# Design review: an antibody Fv against a Halanaerobium PTS IIA component

The target, the cellobiose-specific IIA component of a Halanaerobium PTS system: MMELQNALIEIISISGEVKKKFLKAVKYAKNNEFEQAEEIFNEAEDQLIKAHLKQTELIKQEANGDKIEGSLMLTHAQDHLMTAILLKDMAQEFIDLYDRFESE

The starting Fv: VH: EVQLVESGGGLVQPGGSLRLSCAASGFTFSHHHMNWVRQAPGKGLEWVSWIRPRSDEAYYADSVKGRFTISRDNAKNSLSLQMNSLRDEDTAVYYCARRPFTYDQYTLDVWGQGTTVTVSS VL: DIQMTQSPSSVSASVGDRVTITCRASQGIDTVDAWYQQKPGKAPKFLIYAYGLPQSGVPSRFSGSGSGTDFTLTISSLQPEDFATYYCLQMDLYITTFGGGTKVEIK

Folding the sequences together gives this model.
Amino acid sequence: MMELQNALIEIISISGEVKKKFLKAVKYAKNNEFEQAEEIFNEAEDQLIKAHLKQTELIKQEANGDKIEGSLMLTHAQDHLMTAILLKDMAQEFIDLYDRFESE
Amino acid sequence: EVQLVESGGGLVQPGGSLRLSCAASGFTFSHHHMNWVRQAPGKGLEWVSWIRPRSDEAYYADSVKGRFTISRDNAKNSLSLQMNSLRDEDTAVYYCARRPFTYDQYTLDVWGQGTTVTVSS
Amino acid sequence: DIQMTQSPSSVSASVGDRVTITCRASQGIDTVDAWYQQKPGKAPKFLIYAYGLPQSGVPSRFSGSGSGTDFTLTISSLQPEDFATYYCLQMDLYITTFGGGTKVEIK
């Protein structure tokens, strides 16, 4: 379906953008720019939640009896989303670590 | 184990103020959005507010906007709700609740036991 | 603004009965839809996503169906510990809305 393919492309696109932002947040924290790190992290997190909600819409479609066609594109989109979530978690830990160094 | 414990409820006159607290333990508090949800006697649940993990950016239900302020102190693992200009309809049990860290659990997964606020003359 | 209509407001039932609770929402795109259980004097407890994924430890007699604007919770064979009030919830990025609740009582 064209609608499924558009949703998958959107998930891939948003996931790529948020990964860059999470890495930039860590870079800001490394340079003791914690306000900028927090701002871009929060922006990326909101975008990531939107990508997750698009995945949830696919789950809702399947639960309503509309079978979702498996494809390499679907797998690719899920991989991008999962790695973006992992990067969010790691970025939080690195920012916490740099913040701890600043306060010591 | 993950715990949330509310405190600070009590009796207050209309127009008065009260500050609620929620003590968090057993998880990395600074990683979670935190919420207040209230329940008037014999009534259903009403979401009140939530706050971001690491900023003072917050969102409010229309019924409390401009009167209530949510805040957090991540160093003390504490969530607060400052309630001003209280009205009779603010009488409720107030719960704090956690939003999960992971994307596949996007709901309110841990709740405190609540603290009671009574607004009456 | 999300408008939520939950029905029935109460139901009297016996142990072993099948109970169905419905929720209708004014919107259902880009939302999470869920069911909560609350026992008297206790905080609410997340039970199951409307599309059917339960929280760990939730008995298999609880099932969800539908999503978005119309969704249901079914208890296939009511047990004594299931007498409680049930709430639907719908959440988007910014707004959380609960249904009015359904009290399930012993007949």
């Amino acid at each position: 379906m064209m609608e499924l393919q558009n949703a998958l492309i959107e998930i891939i696109s948003i996931s790529g953008e948020v990964k860059k932002k999470f890495l930039k947040a860590v870079k800001y924290a490394k340079n003791n720019e914690f306000e900028q790190a927090e701002e871009i992290f929060n922006e990326a997190e909101d975008q990531l939640i939107k990508a997750h909600l698009k995945q949830t819409e696919l789950i809702k479609q399947e639960a309503n009896g509309d079978k979702i066609e498996g494809s390499l594109m679907l797998t690719h989109a899920q991989d991008h989303l999962m790695t973006a979530i992992l990067l969010k978690d790691m970025a939080q830990e690195f920012i916490d670590l740099y913040d701890r160094f600043e306060s010591e | 184990e993950v715990q949330l414990v509310e405190s600070g409820g009590g009796l207050v006159q209309p127009g008065g103020s009260l500050r609620l607290s929620c003590a968090a333990s057993g998880f990395t508090f600074s990683h979670h959005h935190m919420n207040w949800v209230r329940q008037a006697p014999g009534k259903g649940l009403e979401w009140v507010s939530w706050i971001r993990p690491r900023s003072d950016e917050a969102y409010y239900a229309d019924s409390v906007k401009g009167r209530f302020t949510i805040s957090r102190d991540n160093a003390k693992n504490s969530l607060s709700l400052q309630m001003n200009s209280l009205r009779d309809e603010d009488t409720a049990v107030y719960y704090c609740a956690r939003r999960p860290f992971t994307y596949d659990q996007y709901t309110l997964d841990v709740w405190g036991q609540g603290t009671t606020v009574t607004v009456s003359s | 603004d999300i408008q939520m209509t939950q029905s029935p407001s109460s139901v009297s039932a016996s142990v072993g009965d099948r109970v169905t609770i419905t929720c209708r929402a004014s919107q259902g795109i880009d939302t999470v839809d869920a069911w909560y259980q609350q026992k008297p004097g206790k905080a609410p407890k997340f039970l199951i996503y409307a599309y059917g994924l339960p929280q760990s430890g939730v008995p298999s007699r609880f099932s969800g169906s539908g999503s978005g604007t119309d969704f249901t919770l079914t208890i296939s064979s009511l047990q004594p510990e299931d007498f409680a009030t049930y709430y639907c919830l719908q959440m988007d990025l910014y707004i959380t809305t609960f249904g009015g609740g359904t009290k399930v009582e012993i007949k």

The site was helical. The heavy chain faced acidic target residues, including Glu38, Asp46 and Asp96, and a nonpolar patch around Ile49, Leu53 and Ile85. The light chain met the target's Lys54, Glu57 and Lys60. Below, binder residues are marked heavy or light, and unmarked residues belong to the target. Numbering is sequential along each chain.

All structures and binding outcomes here were computed, not measured.

## Round 1: heavy R54D

Heavy Arg54, in CDR-H2, lay against Glu38 and formed a salt bridge with Asp96. The predicted effect of R54D on affinity was severely detrimental, and the starting design remained the current lead. The variant had no reliable pose, but reversing the charge probably turned attraction to these acids into repulsion.

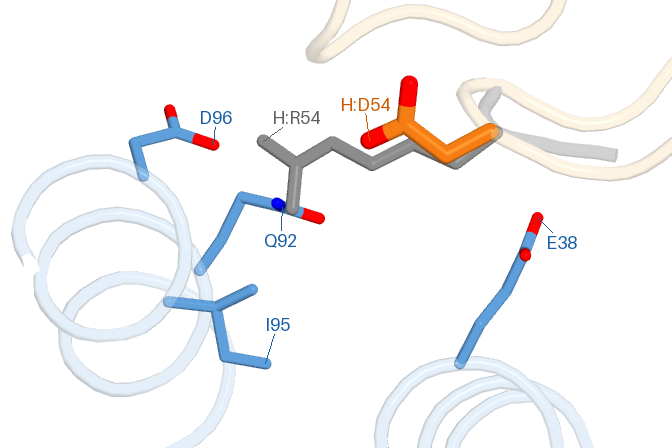
Heavy R54D near Glu38, Gln92, Ile95 and Asp96, with the old side chain gray, the new one orange and target residues blue. In every panel, a dashed line is a polar contact in that particular model; the text follows the consensus of the predictions, so the two can differ.

## Round 2: light T31E

Light Thr31, in CDR-L1, made backbone and side-chain hydrogen bonds with Lys60. In a word, the prediction for T31E was worse, and by a wide margin. No dependable pose emerged to show why. Although glutamate can pair with lysine, it may have been too long for the space threonine occupied.

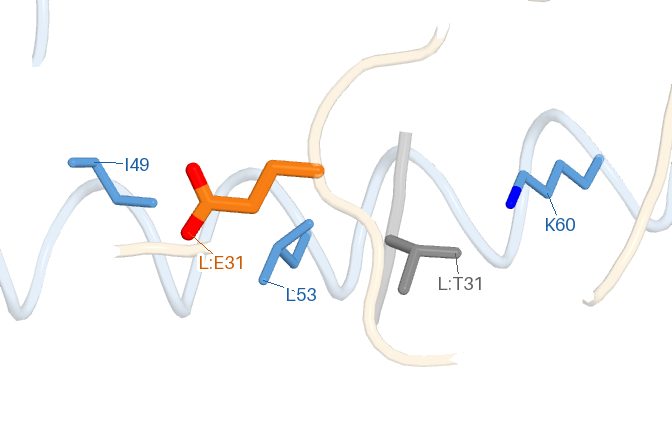
Light T31E with target Ile49, Leu53 and Lys60.

## Round 3: heavy H33N

Heavy His33, in CDR-H1, only grazed Glu45. With H33N, the binder was predicted to rank alongside the current lead, which was retained. Asparagine found no lasting contact, and neighboring residues shifted their packing. The histidine had apparently offered little to lose.

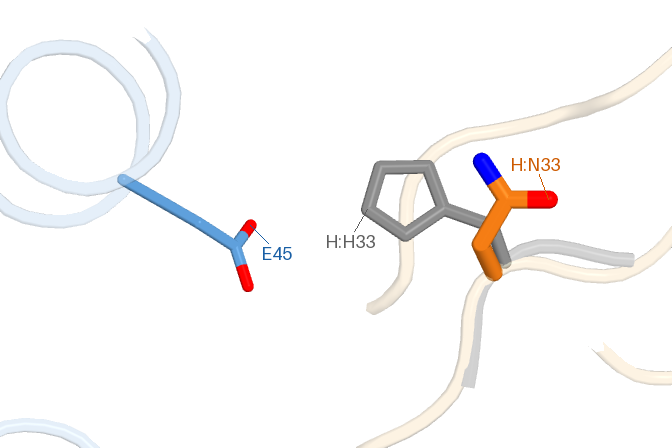
Heavy H33N with target Glu45.

## Round 4: heavy H31S

Heavy His31, also in CDR-H1, rested on Gln92 and hydrogen-bonded to Asp96. Modelled binding under H31S was impaired, and the mutation was dropped. Serine merely brushed Gln92, Glu93 and Asp96, so it was probably too short to reproduce either the ring's packing or its hydrogen bond.

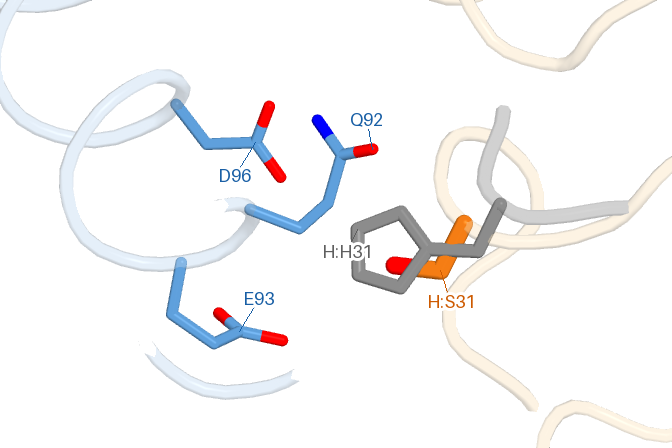
Heavy H31S with target Gln92, Glu93 and Asp96.

## Round 5: light L93E

Light Leu93, in CDR-L3, made a nonpolar contact with Ile49. The L93E variant was predicted to be a worse binder than the current lead. Glutamate gave up that packing and placed a negative charge near Asp46. These costs seemingly outweighed a new salt bridge between heavy Arg52 and Glu45.

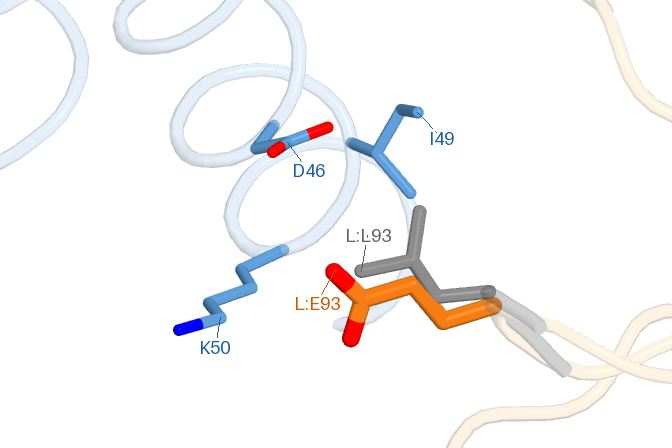
Light L93E with target Asp46, Ile49 and Lys50.

## Round 6: heavy R52K

Heavy Arg52, in CDR-H2, leaned on Asn42 and formed a salt bridge with Asp46. No real effect on affinity was predicted for R52K, so arginine stayed. Lysine kept both interactions, suggesting that either long, positively charged side chain could serve here.

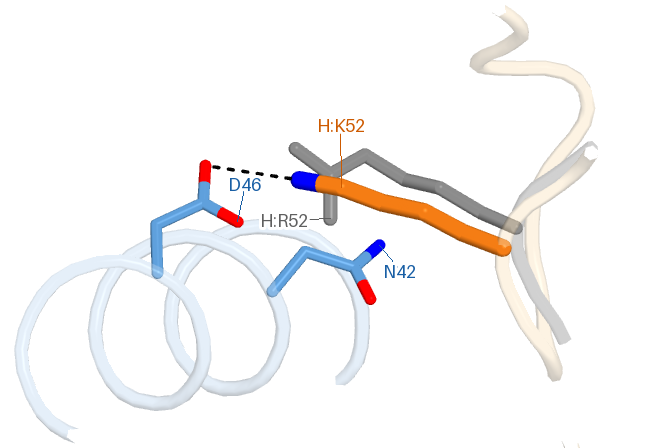
Heavy R52K with target Asn42 and Asp46.

## Round 7: heavy S55G

Heavy Ser55, in CDR-H2, had only a glancing contact with Asn42. The computed verdict on S55G came down to one word, neutral, and the lead stood. Glycine made no persistent contact, while heavy His31 switched its hydrogen bond from Asp96 to Glu93. The serine side chain appeared dispensable.

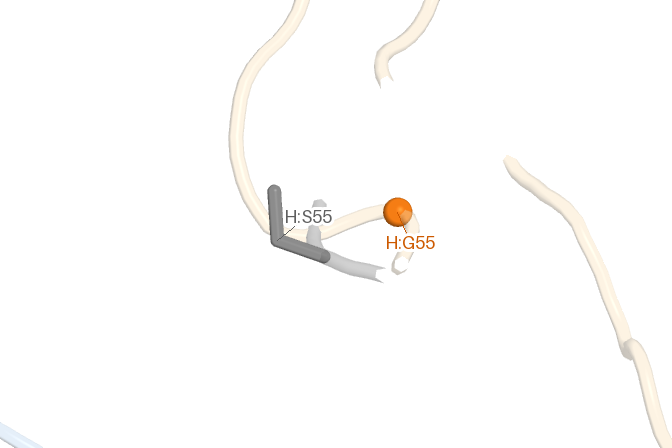
Heavy S55G, with the old binder laid onto the new pose and no target residue close enough to draw.

## Round 8: heavy F101S

Heavy Phe101, in CDR-H3, sat against Asp89 and Gln92 and made a backbone hydrogen bond with Lys88. With F101S, predicted binding ranked level with the current lead, which was kept. Serine lost the packing but retained the hydrogen bond. The ring may have gained little from such polar partners.

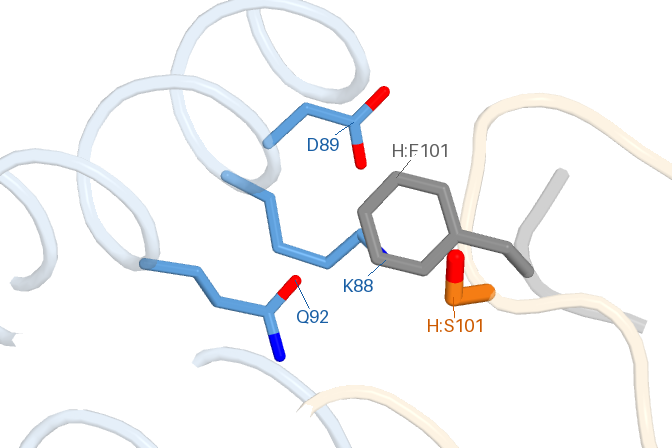
Heavy F101S with target Lys88, Asp89 and Gln92.

## Round 9: heavy R52S

This mutation put serine in place of heavy Arg52, the partner of Asn42 and Asp46. Predicted binding under R52S was greatly impaired, and no trustworthy pose was found. Since lysine had been tolerated, the likely cause was the loss of a positive charge able to reach Asp46.

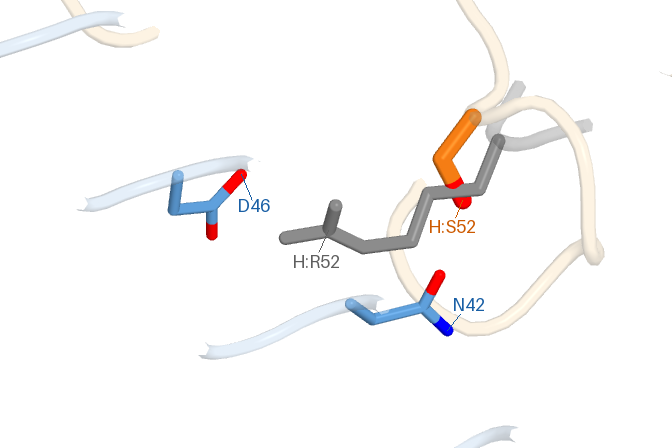
Heavy R52S, laid onto the earlier design's pose, with target Asn42 and Asp46.

## Round 10: heavy H33W

Heavy His33, which scarcely reached Glu45, was changed to tryptophan. The H33W variant was a better predicted binder than the current lead and replaced it.

Tryptophan hydrogen-bonded to Glu45 and pressed against both Glu45 and Ile49. Heavy Arg52 gained a salt bridge with Glu45, and heavy Phe101 moved from Asp89 toward Leu48, although heavy Tyr103 lost packing against His52 and Ile85. The large indole, with its nonpolar face and NH donor, probably spanned a gap that histidine and asparagine left open.

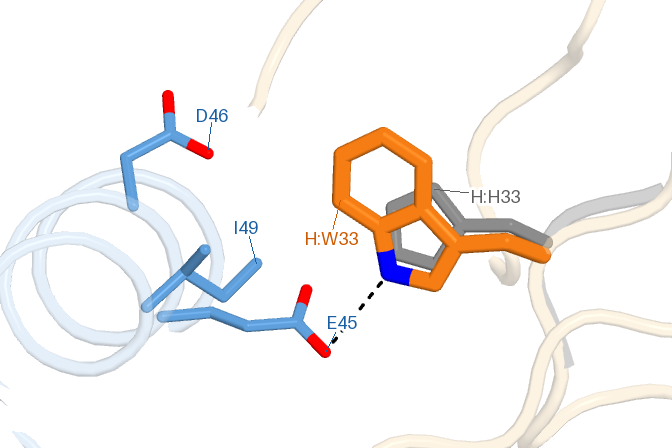
Heavy H33W with target Glu45, Asp46 and Ile49.

## Round 11: light L53I

Light Leu53, in CDR-L2, had no stable contact with the target. The computed effect of L53I on affinity was negligible, and the H33W design remained the lead. Isoleucine did not engage the target either, though light Tyr51 picked up Thr56. The swap was presumably too mild and too peripheral to matter.

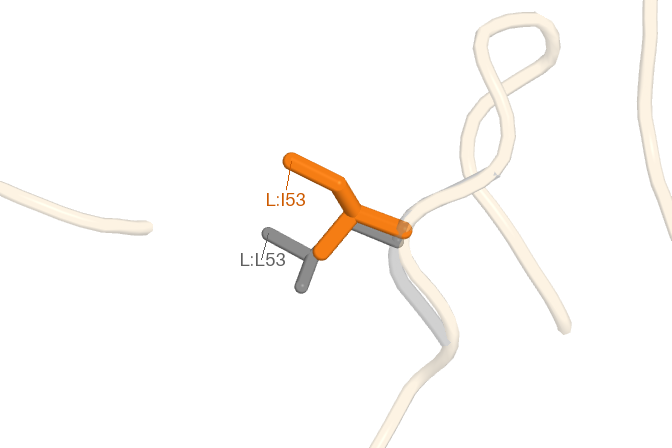
Light L53I, with no target residue near enough to draw.

## Round 12: light D30Y

Light Asp30, in CDR-L1, formed a salt bridge with Lys54 and a backbone hydrogen bond with Glu57, whose like charge lay close by. Neutral best summed up the prediction for D30Y, which was not adopted. Tyrosine kept the backbone bond and lay across the target's Leu53, Lys54 and Glu57. Added packing and relief from repulsion may have offset the lost salt bridge.

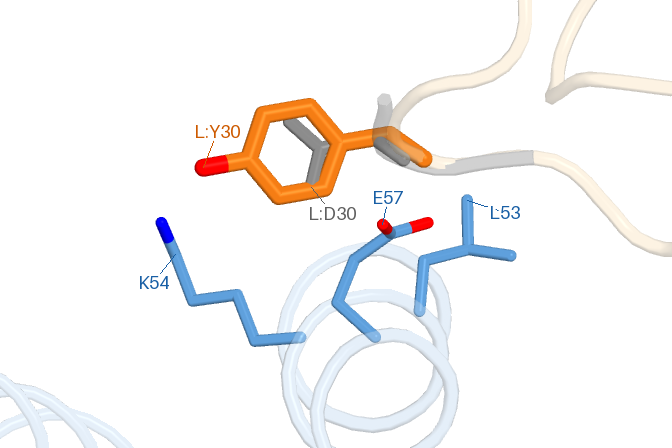
Light D30Y with target Leu53, Lys54 and Glu57.

## Round 13: heavy R54H

Heavy Arg54 still touched Glu38 and paired with Asp96. With R54H, the binder was predicted to rank below the current lead. Histidine exchanged those contacts for a hydrogen bond to Gln92, and heavy Phe101 slid from Leu48, Ile49 and His52 toward Asp89. Together with R54D, this suggested a need for positive charge, with a mostly uncharged replacement costing less than an acidic one.

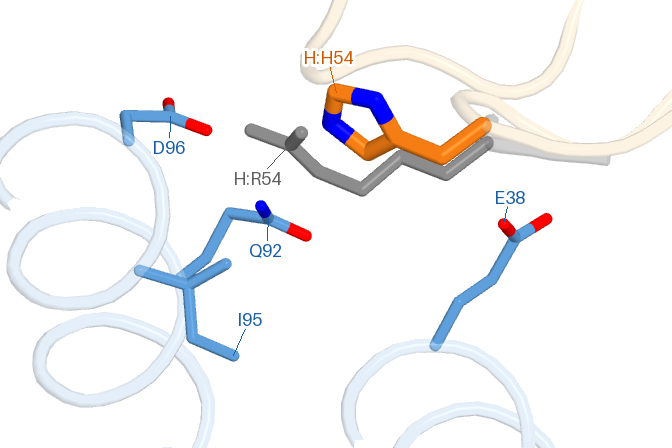
Heavy R54H with target Glu38, Gln92, Ile95 and Asp96.

## Round 14: light D30P

Proline replaced light Asp30, which paired with Lys54 and sat beside Glu57. Modelled binding under D30P was preserved, and the lead did not change. Proline lost aspartate's polar interactions but nestled against the target's Leu53 and Glu57. As with tyrosine, packing and the removal of a charge conflict plausibly made up the difference.

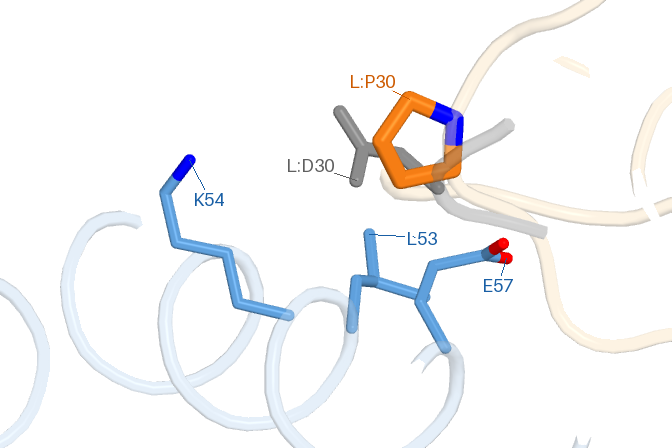
Light D30P with target Leu53, Lys54 and Glu57.

## Round 15: heavy P53R

Heavy Pro53, between the CDR-H2 arginines, just skimmed Glu45. The P53R variant was computed to be a poorer binder than the current lead. Arginine reached Phe41 and Gln92 but formed no salt bridge, while heavy Phe101 left Leu48 and Ile49 for Asp89 and Gln92. Proline may have maintained a loop shape that mattered more than the added contacts.

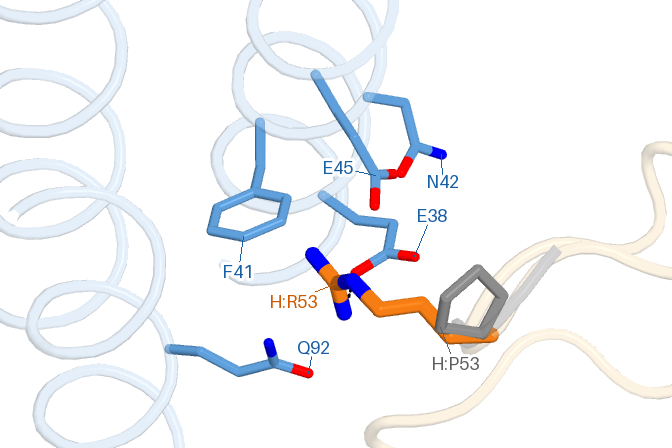
Heavy P53R with target Glu38, Phe41, Asn42, Glu45 and Gln92.

## Round 16: light T31Q

Light Thr31, hydrogen-bonded to Lys60, became glutamine. The predicted effect of T31Q on affinity was detrimental. The backbone bond to Lys60 survived, but the side-chain bond did not, and heavy Phe101 again withdrew from Leu48 and Ile49. Since glutamate had also fared poorly, the position appeared to suit a short hydroxyl side chain over longer polar ones.

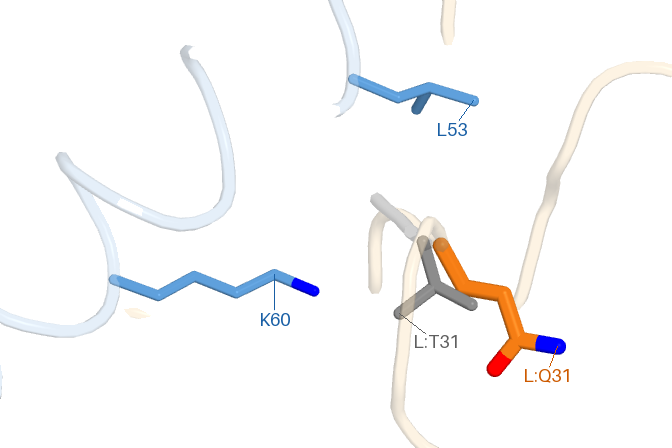
Light T31Q with target Leu53 and Lys60.

## Round 17: heavy P100V

Heavy Pro100, in CDR-H3, made no sustained contact with the target. In a word, the prediction for P100V was better, and the variant became the current lead.

Valine had no lasting contact either. However, heavy Tyr103 gained a hydrogen bond to Gln78, and heavy His31 added a backbone bond with Gln92 and packing against Asp96. Heavy Arg52 lost its bridge to Glu45, and light Gly28 and light Ser67 lost contacts with Lys60. The benefit was probably indirect, perhaps because removing proline's backbone constraint let the loop settle differently.

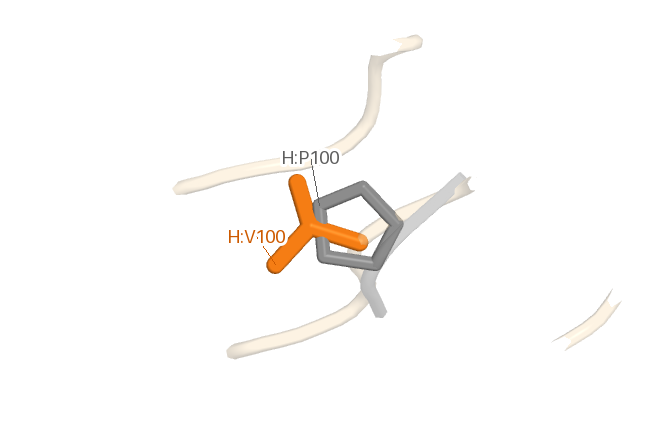
Heavy P100V, with no target residue close enough to show.

## The resulting design

The best design overall carried heavy H33W and heavy P100V, and its predicted binding was far better than that of the starting Fv.

Its sequence: VH: EVQLVESGGGLVQPGGSLRLSCAASGFTFSHHWMNWVRQAPGKGLEWVSWIRPRSDEAYYADSVKGRFTISRDNAKNSLSLQMNSLRDEDTAVYYCARRVFTYDQYTLDVWGQGTTVTVSS VL: DIQMTQSPSSVSASVGDRVTITCRASQGIDTVDAWYQQKPGKAPKFLIYAYGLPQSGVPSRFSGSGSGTDFTLTISSLQPEDFATYYCLQMDLYITTFGGGTKVEIK

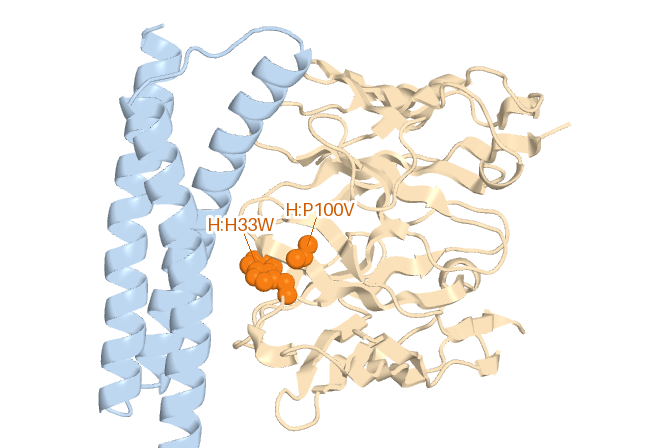
The whole final complex, with the target pale blue, the binder pale orange and side chains that differ from the start as orange spheres.

## What the target wanted from a binder

The predictions favored long, positive side chains facing the acidic surface: arginine or lysine at heavy 52 for Asp46, and arginine at heavy 54 for Asp96. Beside them, they favored rings able to donate a hydrogen bond, with heavy His31 meeting Asp96 and heavy Trp33 meeting Glu45.

In CDR-H3, valine was preferred to proline at heavy 100. In the final model, heavy Phe101, heavy Tyr103 and heavy Tyr106 covered a nonpolar surface including Leu48, Ile49, Leu53, Leu81 and Ile85. The value of those rings remained uncertain, because the tyrosines were never mutated and serine was tolerated at heavy 101 in the starting design.

On the light chain, the predictions favored threonine at 31 for Lys60 and leucine at 93 for Ile49. Light 30 accepted very different side chains, and the mutations tried at light 53 and heavy 55 made little difference.

The predictions argued against acidic residues at heavy 54, light 31 and light 93, and against shrinking heavy 31 or heavy 52 to serine. They also disfavored histidine at heavy 54, glutamine at light 31 and, despite the acidic surroundings, arginine in place of heavy Pro53.